How does a small protein hold on to a surface that is greasy in the middle and charged at the edges? That is the problem posed by this site on the target, the NFACT RNA-binding domain-containing protein from viral metagenome. Its strands offer W40, V92, V108, I109 and A110, which suit nonpolar partners, with the more polar H42 among them. The surrounding loops bring acidic D44 and E46, basic K104, polar T102 and Q107, and the small residues G45 and A47. A binder has to cover the greasy part without leaving the charged and polar groups badly matched.

The binder is a nanobody, a single antibody domain that reaches its target mainly through three loops, CDR1, CDR2 and CDR3. Both chains are numbered sequentially from their first residue. Every structure and every outcome here comes from computation, and nothing has been measured in a laboratory. Each design changes the parent, meaning the best predicted design so far; a mutation joins the parent only if the prediction improves.

Target sequence: MPRIIQKYIDSLKVEIEYHVGQNAKDNIDILHTSRDNDIWFHIDGEASCHVIAKTNDIVTSNKKQLGHIVSQGAVLCKQFSKFKSAKDVPIVYTKVCNVTPTEKVGQVIATNTKIITI
Starting nanobody, the first parent: QVQLQESGGGLVQAGESLRLSCAASGGTESIYAMGWFRQAPGKEREFVASIRVSDGKTYAMDFVKGRFTISRDNSKNTLYLQMNSLKPEDTAVYYCAAALGYGDVKSPEDYAYWGQGTQVTVSS

Co-folded model of the target and the binder:
Amino acid sequence: MPRIIQKYIDSLKVEIEYHVGQNAKDNIDILHTSRDNDIWFHIDGEASCHVIAKTNDIVTSNKKQLGHIVSQGAVLCKQFSKFKSAKDVPIVYTKVCNVTPTEKVGQVIATNTKIITI
Amino acid sequence: QVQLQESGGGLVQAGESLRLSCAASGGTESIYAMGWFRQAPGKEREFVASIRVSDGKTYAMDFVKGRFTISRDNSKNTLYLQMNSLKPEDTAVYYCAAALGYGDVKSPEDYAYWGQGTQVTVSS
């Protein structure tokens, strides 16, 4: 079962729901239940849980609001990984519409990606 | 869909060098990472080195540090492994592999495409 975590984003005055996969099946399931403008997160180059920010219907008015959503998703991705105590962990993110499963269970191809380091 | 073809293996004396090549074709624009793995008789396949295609970041095992260099020619979709100061314990079949998706670039399980392997034999 994936983790479902609510985070309050002060700049938006709303709670954002994040889904965190706990295994390869969860990582697929949270992708299948996500929507095109939800945001996907993964550690770059490492084994990683997948994180989905349920933001499809969330309107951001500036890059600061989006940045807070992304920072929280990256923190969760790192927190639930074997790199929770490491420095300078690269977290890749993109919209779910840019994410496609491969033939290997739990693995995805992602395009139009960005990286946040935490 | 991705096809990998290794070359450059052979028999050499300890202390000599070899350069392995791996030509990639078919769907190569989607490759996330490429790597070299090796398998000696009676042993598990082990990670040697890999390169992330997007930025050229490399990863290598300590046992080859300073002796082996991985590189990639983006224009030819060719992966190289320069192997210097070869030792008898480097004797193995060397495999080229490619991953299309995000994962652990050191784990063979995250690579979907594999070459046939090329034998490297280092005599003492």
């Amino acid at each position: 079962m994936p983790r479902i975590i609510q985070k309050y984003i002060d700049s938006l005055k709303v709670e954002i729901e994040y889904h965190v996969g706990q295994n390869a099946k969860d990582n697929i399931d949270i992708l299948h239940t996500s929507r095109d403008n939800d945001i996907w997160f993964h550690i770059d180059g490492e084994a990683s849980c997948h994180v989905i920010a349920k933001t499809n219907d969330i309107v951001t008015s500036n890059k600061k609001q989006l940045g807070h959503i992304v920072s929280q998703g990256a923190v969760l991705c790192k927190q639930f990984s074997k790199f929770k105590s490491a420095k300078d962990v690269p977290i890749v993110y993109t919209k779910v519409c840019n994410v496609t499963p491969t033939e290997k269970v739990g693995q995805v191809i992602a395009t139009n990606t960005k990286i946040i380091t935490i | 869909q991705v096809q990998l073809q290794e070359s450059g293996g052979g028999l050499v004396q300890a202390g000599e060098s070899l350069r392995l090549s791996c030509a990639a074709s078919g769907g190569t624009e989607s490759i996330y990472a490429m790597g070299w793995f090796r398998q000696a008789p009676g042993k598990e396949r082990e990670f040697v080195a890999s390169i992330r295609v997007s930025d050229g970041k490399t990863y290598a095992m300590d046992f080859v540090k300073g002796r082996f260099t991985i590189s990639r020619d983006n224009s030819k979709n060719t992966l190289y492994l320069q192997m210097n100061s070869l030792k008898p314990e480097d004797t193995a079949v060397y495999y080229c592999a490619a991953a299309l998706g995000y994962g652990d670039v050191k784990s063979p399980e995250d690579y979907a495409y594999w070459g046939q392997g090329t034998q490297v034999t280092v005599s003492s």

What happens when A112->N puts a polar amide in place of a methyl group, late in the binder's CDR3?

Result: The mutation is expected to help, and N112 is carried forward. A112 has no steady contact with the target, whereas N112 forms a hydrogen bond to the target's Q107. A likely reason is that a polar side chain gives Q107 a partner that alanine cannot.

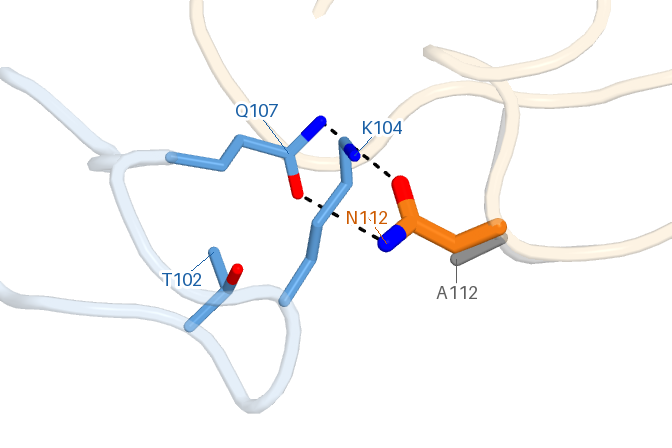
Close-up of A112->N near the target's T102, K104 and Q107 (blue), with the old side chain in gray and the new one in orange. Only one of the repeated predictions is pictured each time, with dashes for its possible hydrogen bonds; the description keeps to bonds found in a majority of the models.

G103 sits in the middle of the binder's CDR3 and has no side chain. What does G103->D do, adding a short acidic one?

Result: This design is predicted to bind much more weakly, so the parent keeps G103. In the parent, the backbone of G103 hydrogen-bonds with the backbone of the target's E46. With D103 the model finds no placement it trusts, so no new contacts can be read. Perhaps there is little room for a side chain here.

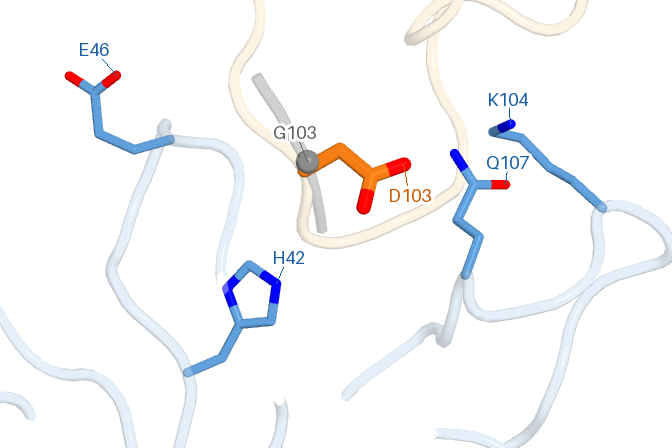
Close-up of G103->D laid onto the earlier design's pose, with the target's H42, E46, K104 and Q107.

At the same position, G103->A adds only a methyl group, with no charge. How does it compare with the parent?

Result: It is a far poorer predicted binder, and G103 stays. The backbone pairing with the target's E46 can no longer be relied on, because the modelled complex is again uncertain. Since alanine is small and uncharged, charge alone is unlikely to be the trouble at 103; even a little added bulk may be too much.

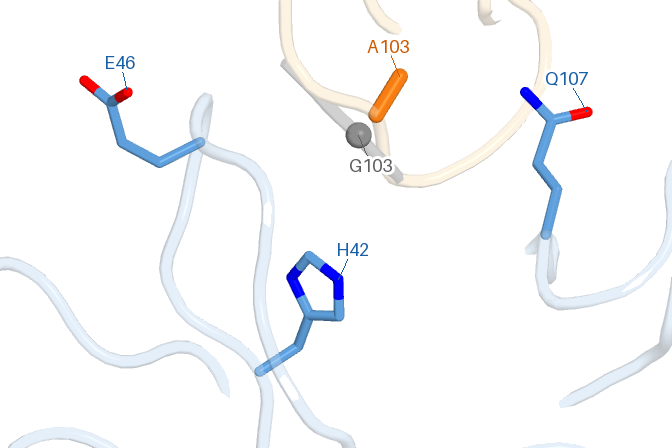
Close-up of G103->A, with the target's H42, E46 and Q107.

L100 lies early in the binder's CDR3, near the target's I109. What does L100->F do, trading a branched aliphatic side chain for a larger aromatic one?

Result: The mutation is expected to hurt, and the parent keeps L100. The leucine makes only light contact with the target's T102, Q107 and I109, while F100 rests more firmly against I109. On contacts alone the phenylalanine looks at least as good, so they do not explain the loss.

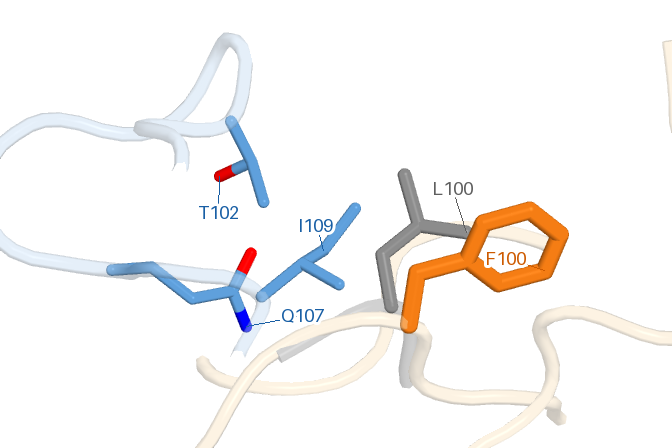
Close-up of L100->F, with the target's T102, Q107 and I109.

G101 is the binder residue between L100 and Y102. What follows from G101->A, which adds a single methyl group?

Result: By the model, this design is much less likely to bind, and it is set aside. G101 lightly touches the target's Q107, V108 and I109. Once alanine replaces it, the model has no dependable arrangement of the two chains to offer. A tight fit around G101 would account for this, though that is an inference from size alone.

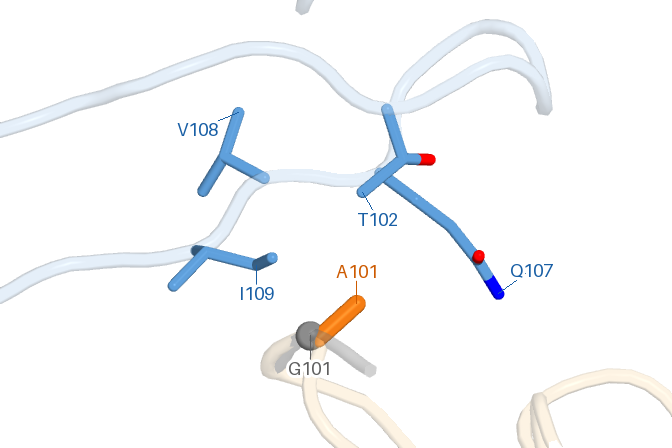
Close-up of G101->A, with the target's T102, Q107, V108 and I109.

In the binder's CDR1, Y32 faces the target's D44 and G45. How does Y32->W fare, exchanging one aromatic side chain for a bigger one without the phenol hydroxyl?

Result: It is predicted to be strongly harmful, so Y32 remains. The tyrosine side chain hydrogen-bonds to the target's D44 and to the backbone of G45. W32 still lies against G45, but both hydrogen bonds are gone. The likely cost is the lost hydroxyl, which surface contact does not replace.

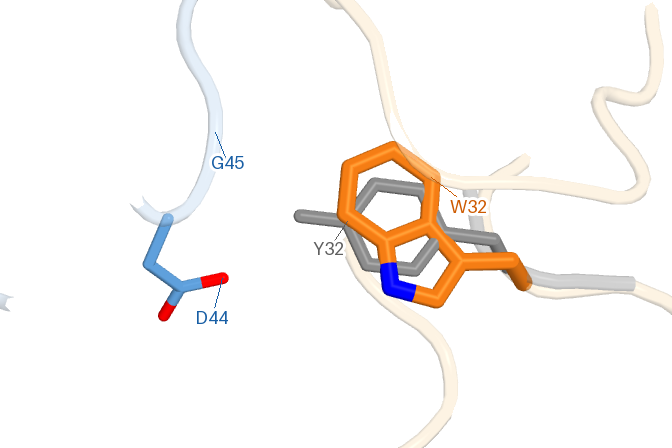
Close-up of Y32->W, with the target's D44 and G45.

Back at binder position 103, G103->R brings a long, positively charged side chain close to the target's acidic E46. What is the effect?

Result: This mutation is expected to hurt badly, and the parent is unchanged. The backbone hydrogen bonding between G103 and the target's E46 is no longer seen in any pose the model stands behind. An opposite charge nearby does not rescue the design, which fits the idea that position 103 has little space for a side chain.

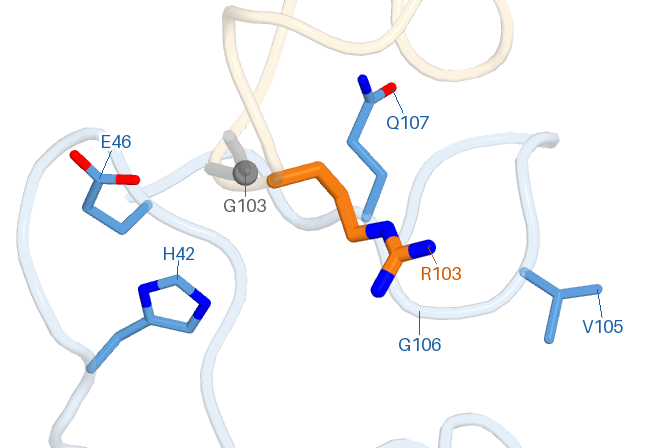
Close-up of G103->R, with the target's H42, E46, V105, G106 and Q107.

G103->L tests a bulky, nonpolar side chain at the same place in the binder. Does greasiness change the picture?

Result: It does not; the design is predicted to bind far more weakly than the parent, which keeps G103. The contact at stake is again the backbone pairing with the target's E46, and the predicted complex again cannot be trusted. Acidic, basic, small and greasy replacements have now all fared badly, so the shared feature, added size, is the simplest explanation.

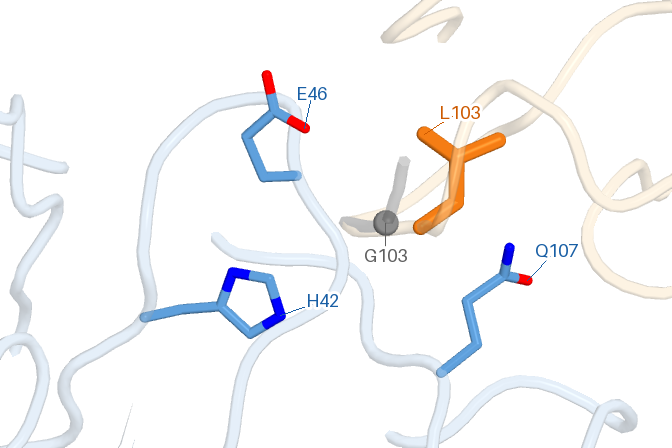
Close-up of G103->L, with the target's H42, E46 and Q107.

Y102, in the binder's CDR3, covers the greasy strands of the target. What does Y102->L do, removing the aromatic ring and its hydroxyl but keeping a nonpolar side chain?

Result: The mutation is predicted to be harmless, with no real gain or loss, and the parent retains Y102. Both side chains lie over the target's W40, H42, V92 and A110, and both keep the backbone hydrogen bonding with V108. Apparently a nonpolar side chain of moderate size can do this job without a ring.

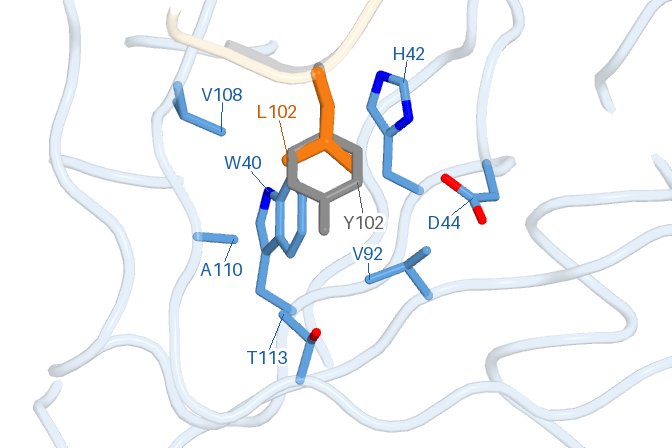
Close-up of Y102->L, with the target's W40, H42, D44, V92, V108, A110 and T113.

S30 is in the binder's CDR1. What difference does S30->K make, replacing a small polar side chain with a long, positively charged one?

Result: Very little; the design is predicted to be about as good as the parent, and S30 stays. Neither S30 nor K30 makes a steady contact with the target. A side chain that does not engage the surface would be expected to matter little.

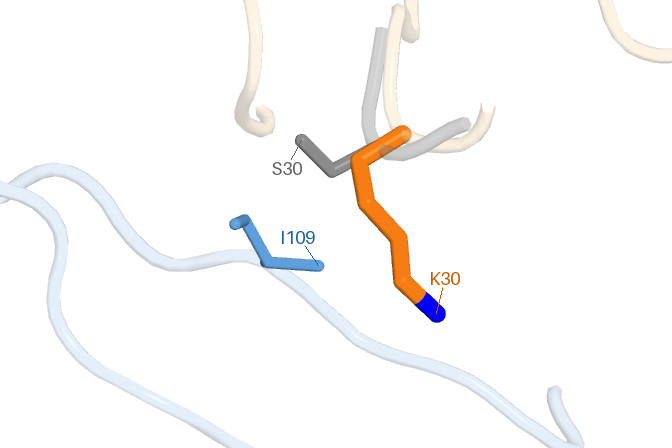
Close-up of S30->K, with the target's I109.

Y102->K returns to the greasy patch, this time with a flexible side chain that ends in a positive charge. How does it perform?

Result: It is a much poorer predicted binder, and Y102 is kept. The tyrosine's cover over the target's W40, H42, V92 and A110 is lost from view, as is its backbone pairing with V108, because the model is unsure how the chains meet. Leucine is tolerated here, so the likely problem is placing a charge against a mostly nonpolar surface.

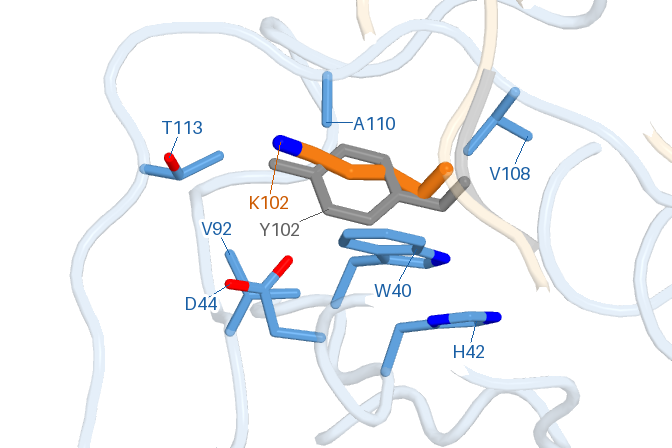
Close-up of Y102->K, with the target's W40, H42, D44, V92, V108, A110 and T113.

Y32->F, in the binder's CDR1, keeps the ring and removes only the hydroxyl. What does that single group contribute?

Result: A great deal, by the model: this design is predicted to bind much more weakly, and Y32 stays. The hydrogen bonds to the target's D44 and to the backbone of G45 disappear, and F32 makes no steady contact at all. Together with the tryptophan result, this points to the hydroxyl as the important feature.

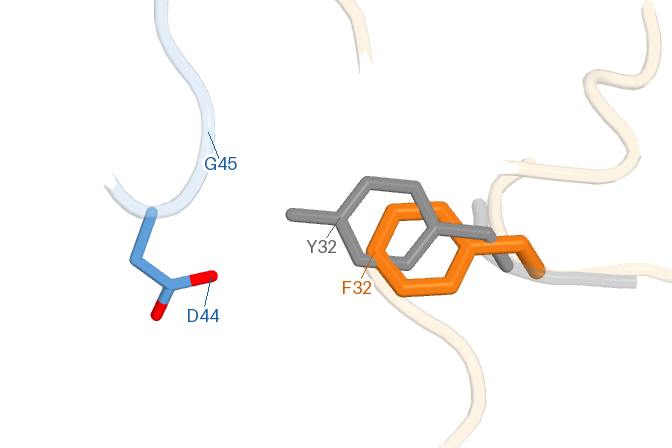
Close-up of Y32->F, with the target's D44 and G45.

K106 lies in the binder's CDR3, in the neighborhood of the target's E46. What does K106->R do, keeping the positive charge but changing the group that carries it?

Result: This is a better predicted binder, and R106 joins N112 in the parent. K106 has no steady contact with the target, while R106 forms a salt bridge with E46. The new pairing of opposite charges is a plausible source of the gain.

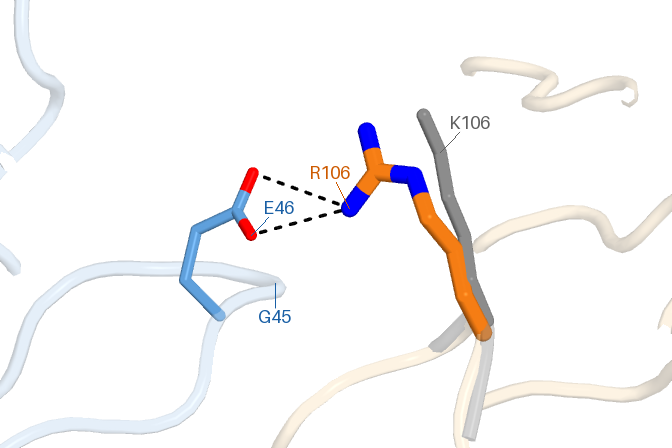
Close-up of K106->R, with the target's G45 and E46.

N112->A puts the original alanine back into the binder's CDR3 while R106 stays. Does the amide still matter?

Result: It seems to, since the reversal is expected to hurt, and N112 is retained. The hydrogen bond to the target's Q107 is lost, and A112 has no steady contact to offer instead. The position behaves consistently in both directions, which supports a useful role for the polar side chain.

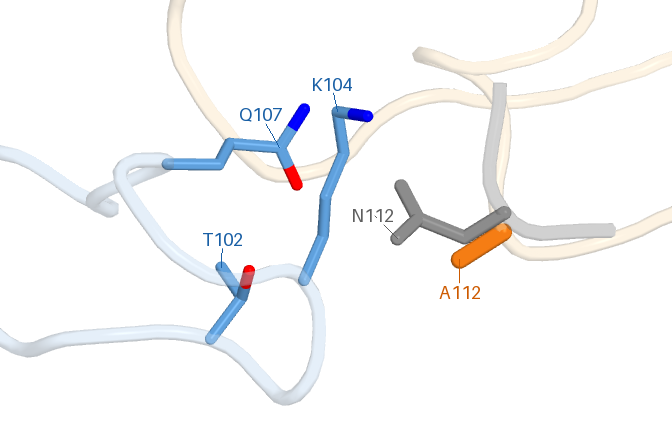
Close-up of N112->A, with the target's T102, K104 and Q107.

R52, in the binder's CDR2, lies against the target's D44 and forms a salt bridge with it. What happens with R52->L, which swaps the positive charge for a nonpolar side chain?

Result: The design is more likely to bind, by the model, so L52 enters the parent beside N112 and R106. Yet the salt bridge is lost, and L52 only grazes D44. The binder's D55 now sits near D44 with the same negative charge, and the binder's D104 no longer rests against the target's E46. These contacts do not explain the improvement.

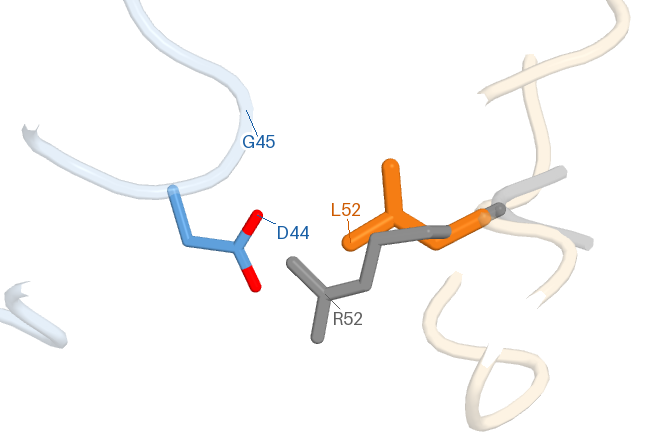
Close-up of R52->L, with the target's D44 and G45.

G103->D now comes again, on a parent that carries N112, R106 and L52. Does the new background change the outcome?

Result: No; the mutation is still predicted to be severely harmful, and G103 stays. This time D103 can be seen forming a salt bridge with the target's K104. The binder's D110 also forms one with K104, while E109 loses its backbone hydrogen bond to that residue. The backbone pairing of G103 with the target's E46 is absent, and its loss may outweigh the added charge contacts.

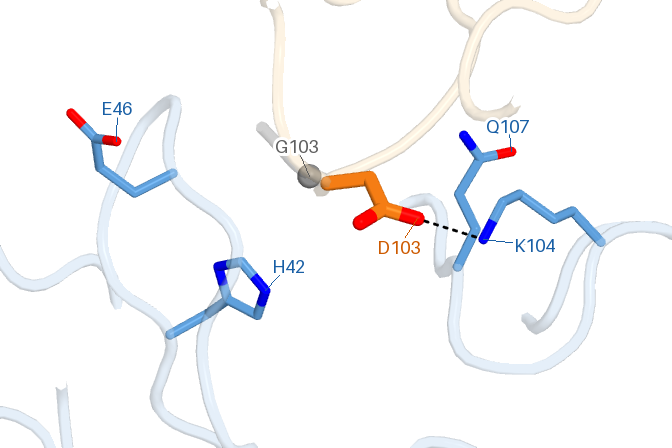
Close-up of G103->D in the later parent, with the target's H42, E46, K104 and Q107.

The best predicted design is therefore the parent carrying A112->N + K106->R + R52->L. It is predicted to bind far more tightly than the starting nanobody, and the model is confident in its interface.

Final nanobody: QVQLQESGGGLVQAGESLRLSCAASGGTESIYAMGWFRQAPGKEREFVASILVSDGKTYAMDFVKGRFTISRDNSKNTLYLQMNSLKPEDTAVYYCAAALGYGDVRSPEDYNYWGQGTQVTVSS

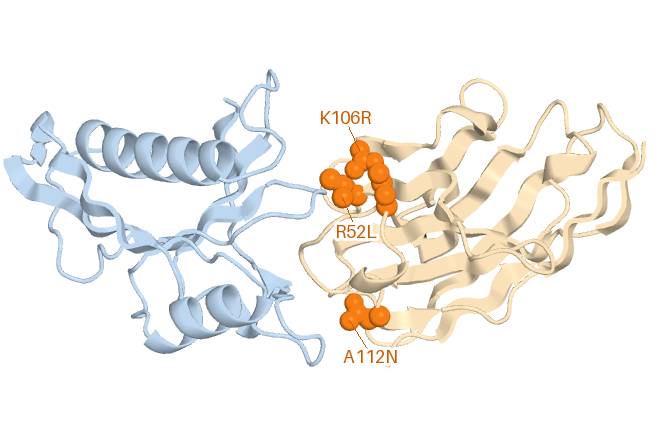
The whole final complex, with the target in pale blue, the binder in pale orange, and the side chains that differ from the start as orange spheres.

What does this target want from a binder? The predictions favor a CDR3 that lies close along the target, with the backbones of Y102, G103 and V105 hydrogen-bonding with V108, E46 and G45. Position 103 should stay glycine: aspartate, alanine, arginine and leucine are all predicted to do far worse. G101 also looks best left alone, although only alanine has been tried there.

Over the greasy strands, position 102 needs a nonpolar or aromatic side chain. Tyrosine and leucine are predicted to serve about equally well, and lysine is to be avoided. At position 100, leucine is favored over phenylalanine, for reasons the contacts leave open.

Around the rim, specific polar partners matter more. Position 32 needs tyrosine, whose hydroxyl can serve D44 and G45; neither phenylalanine nor tryptophan makes up for it. Position 106 favors arginine, which can pair with E46, and position 112 favors asparagine, which can reach Q107. A salt bridge is no guarantee, however: at position 52 leucine is preferred to the arginine that pairs with D44, and at position 103 an aspartate that pairs with K104 still fares badly. Position 30, which does not touch the target, appears to offer little either way.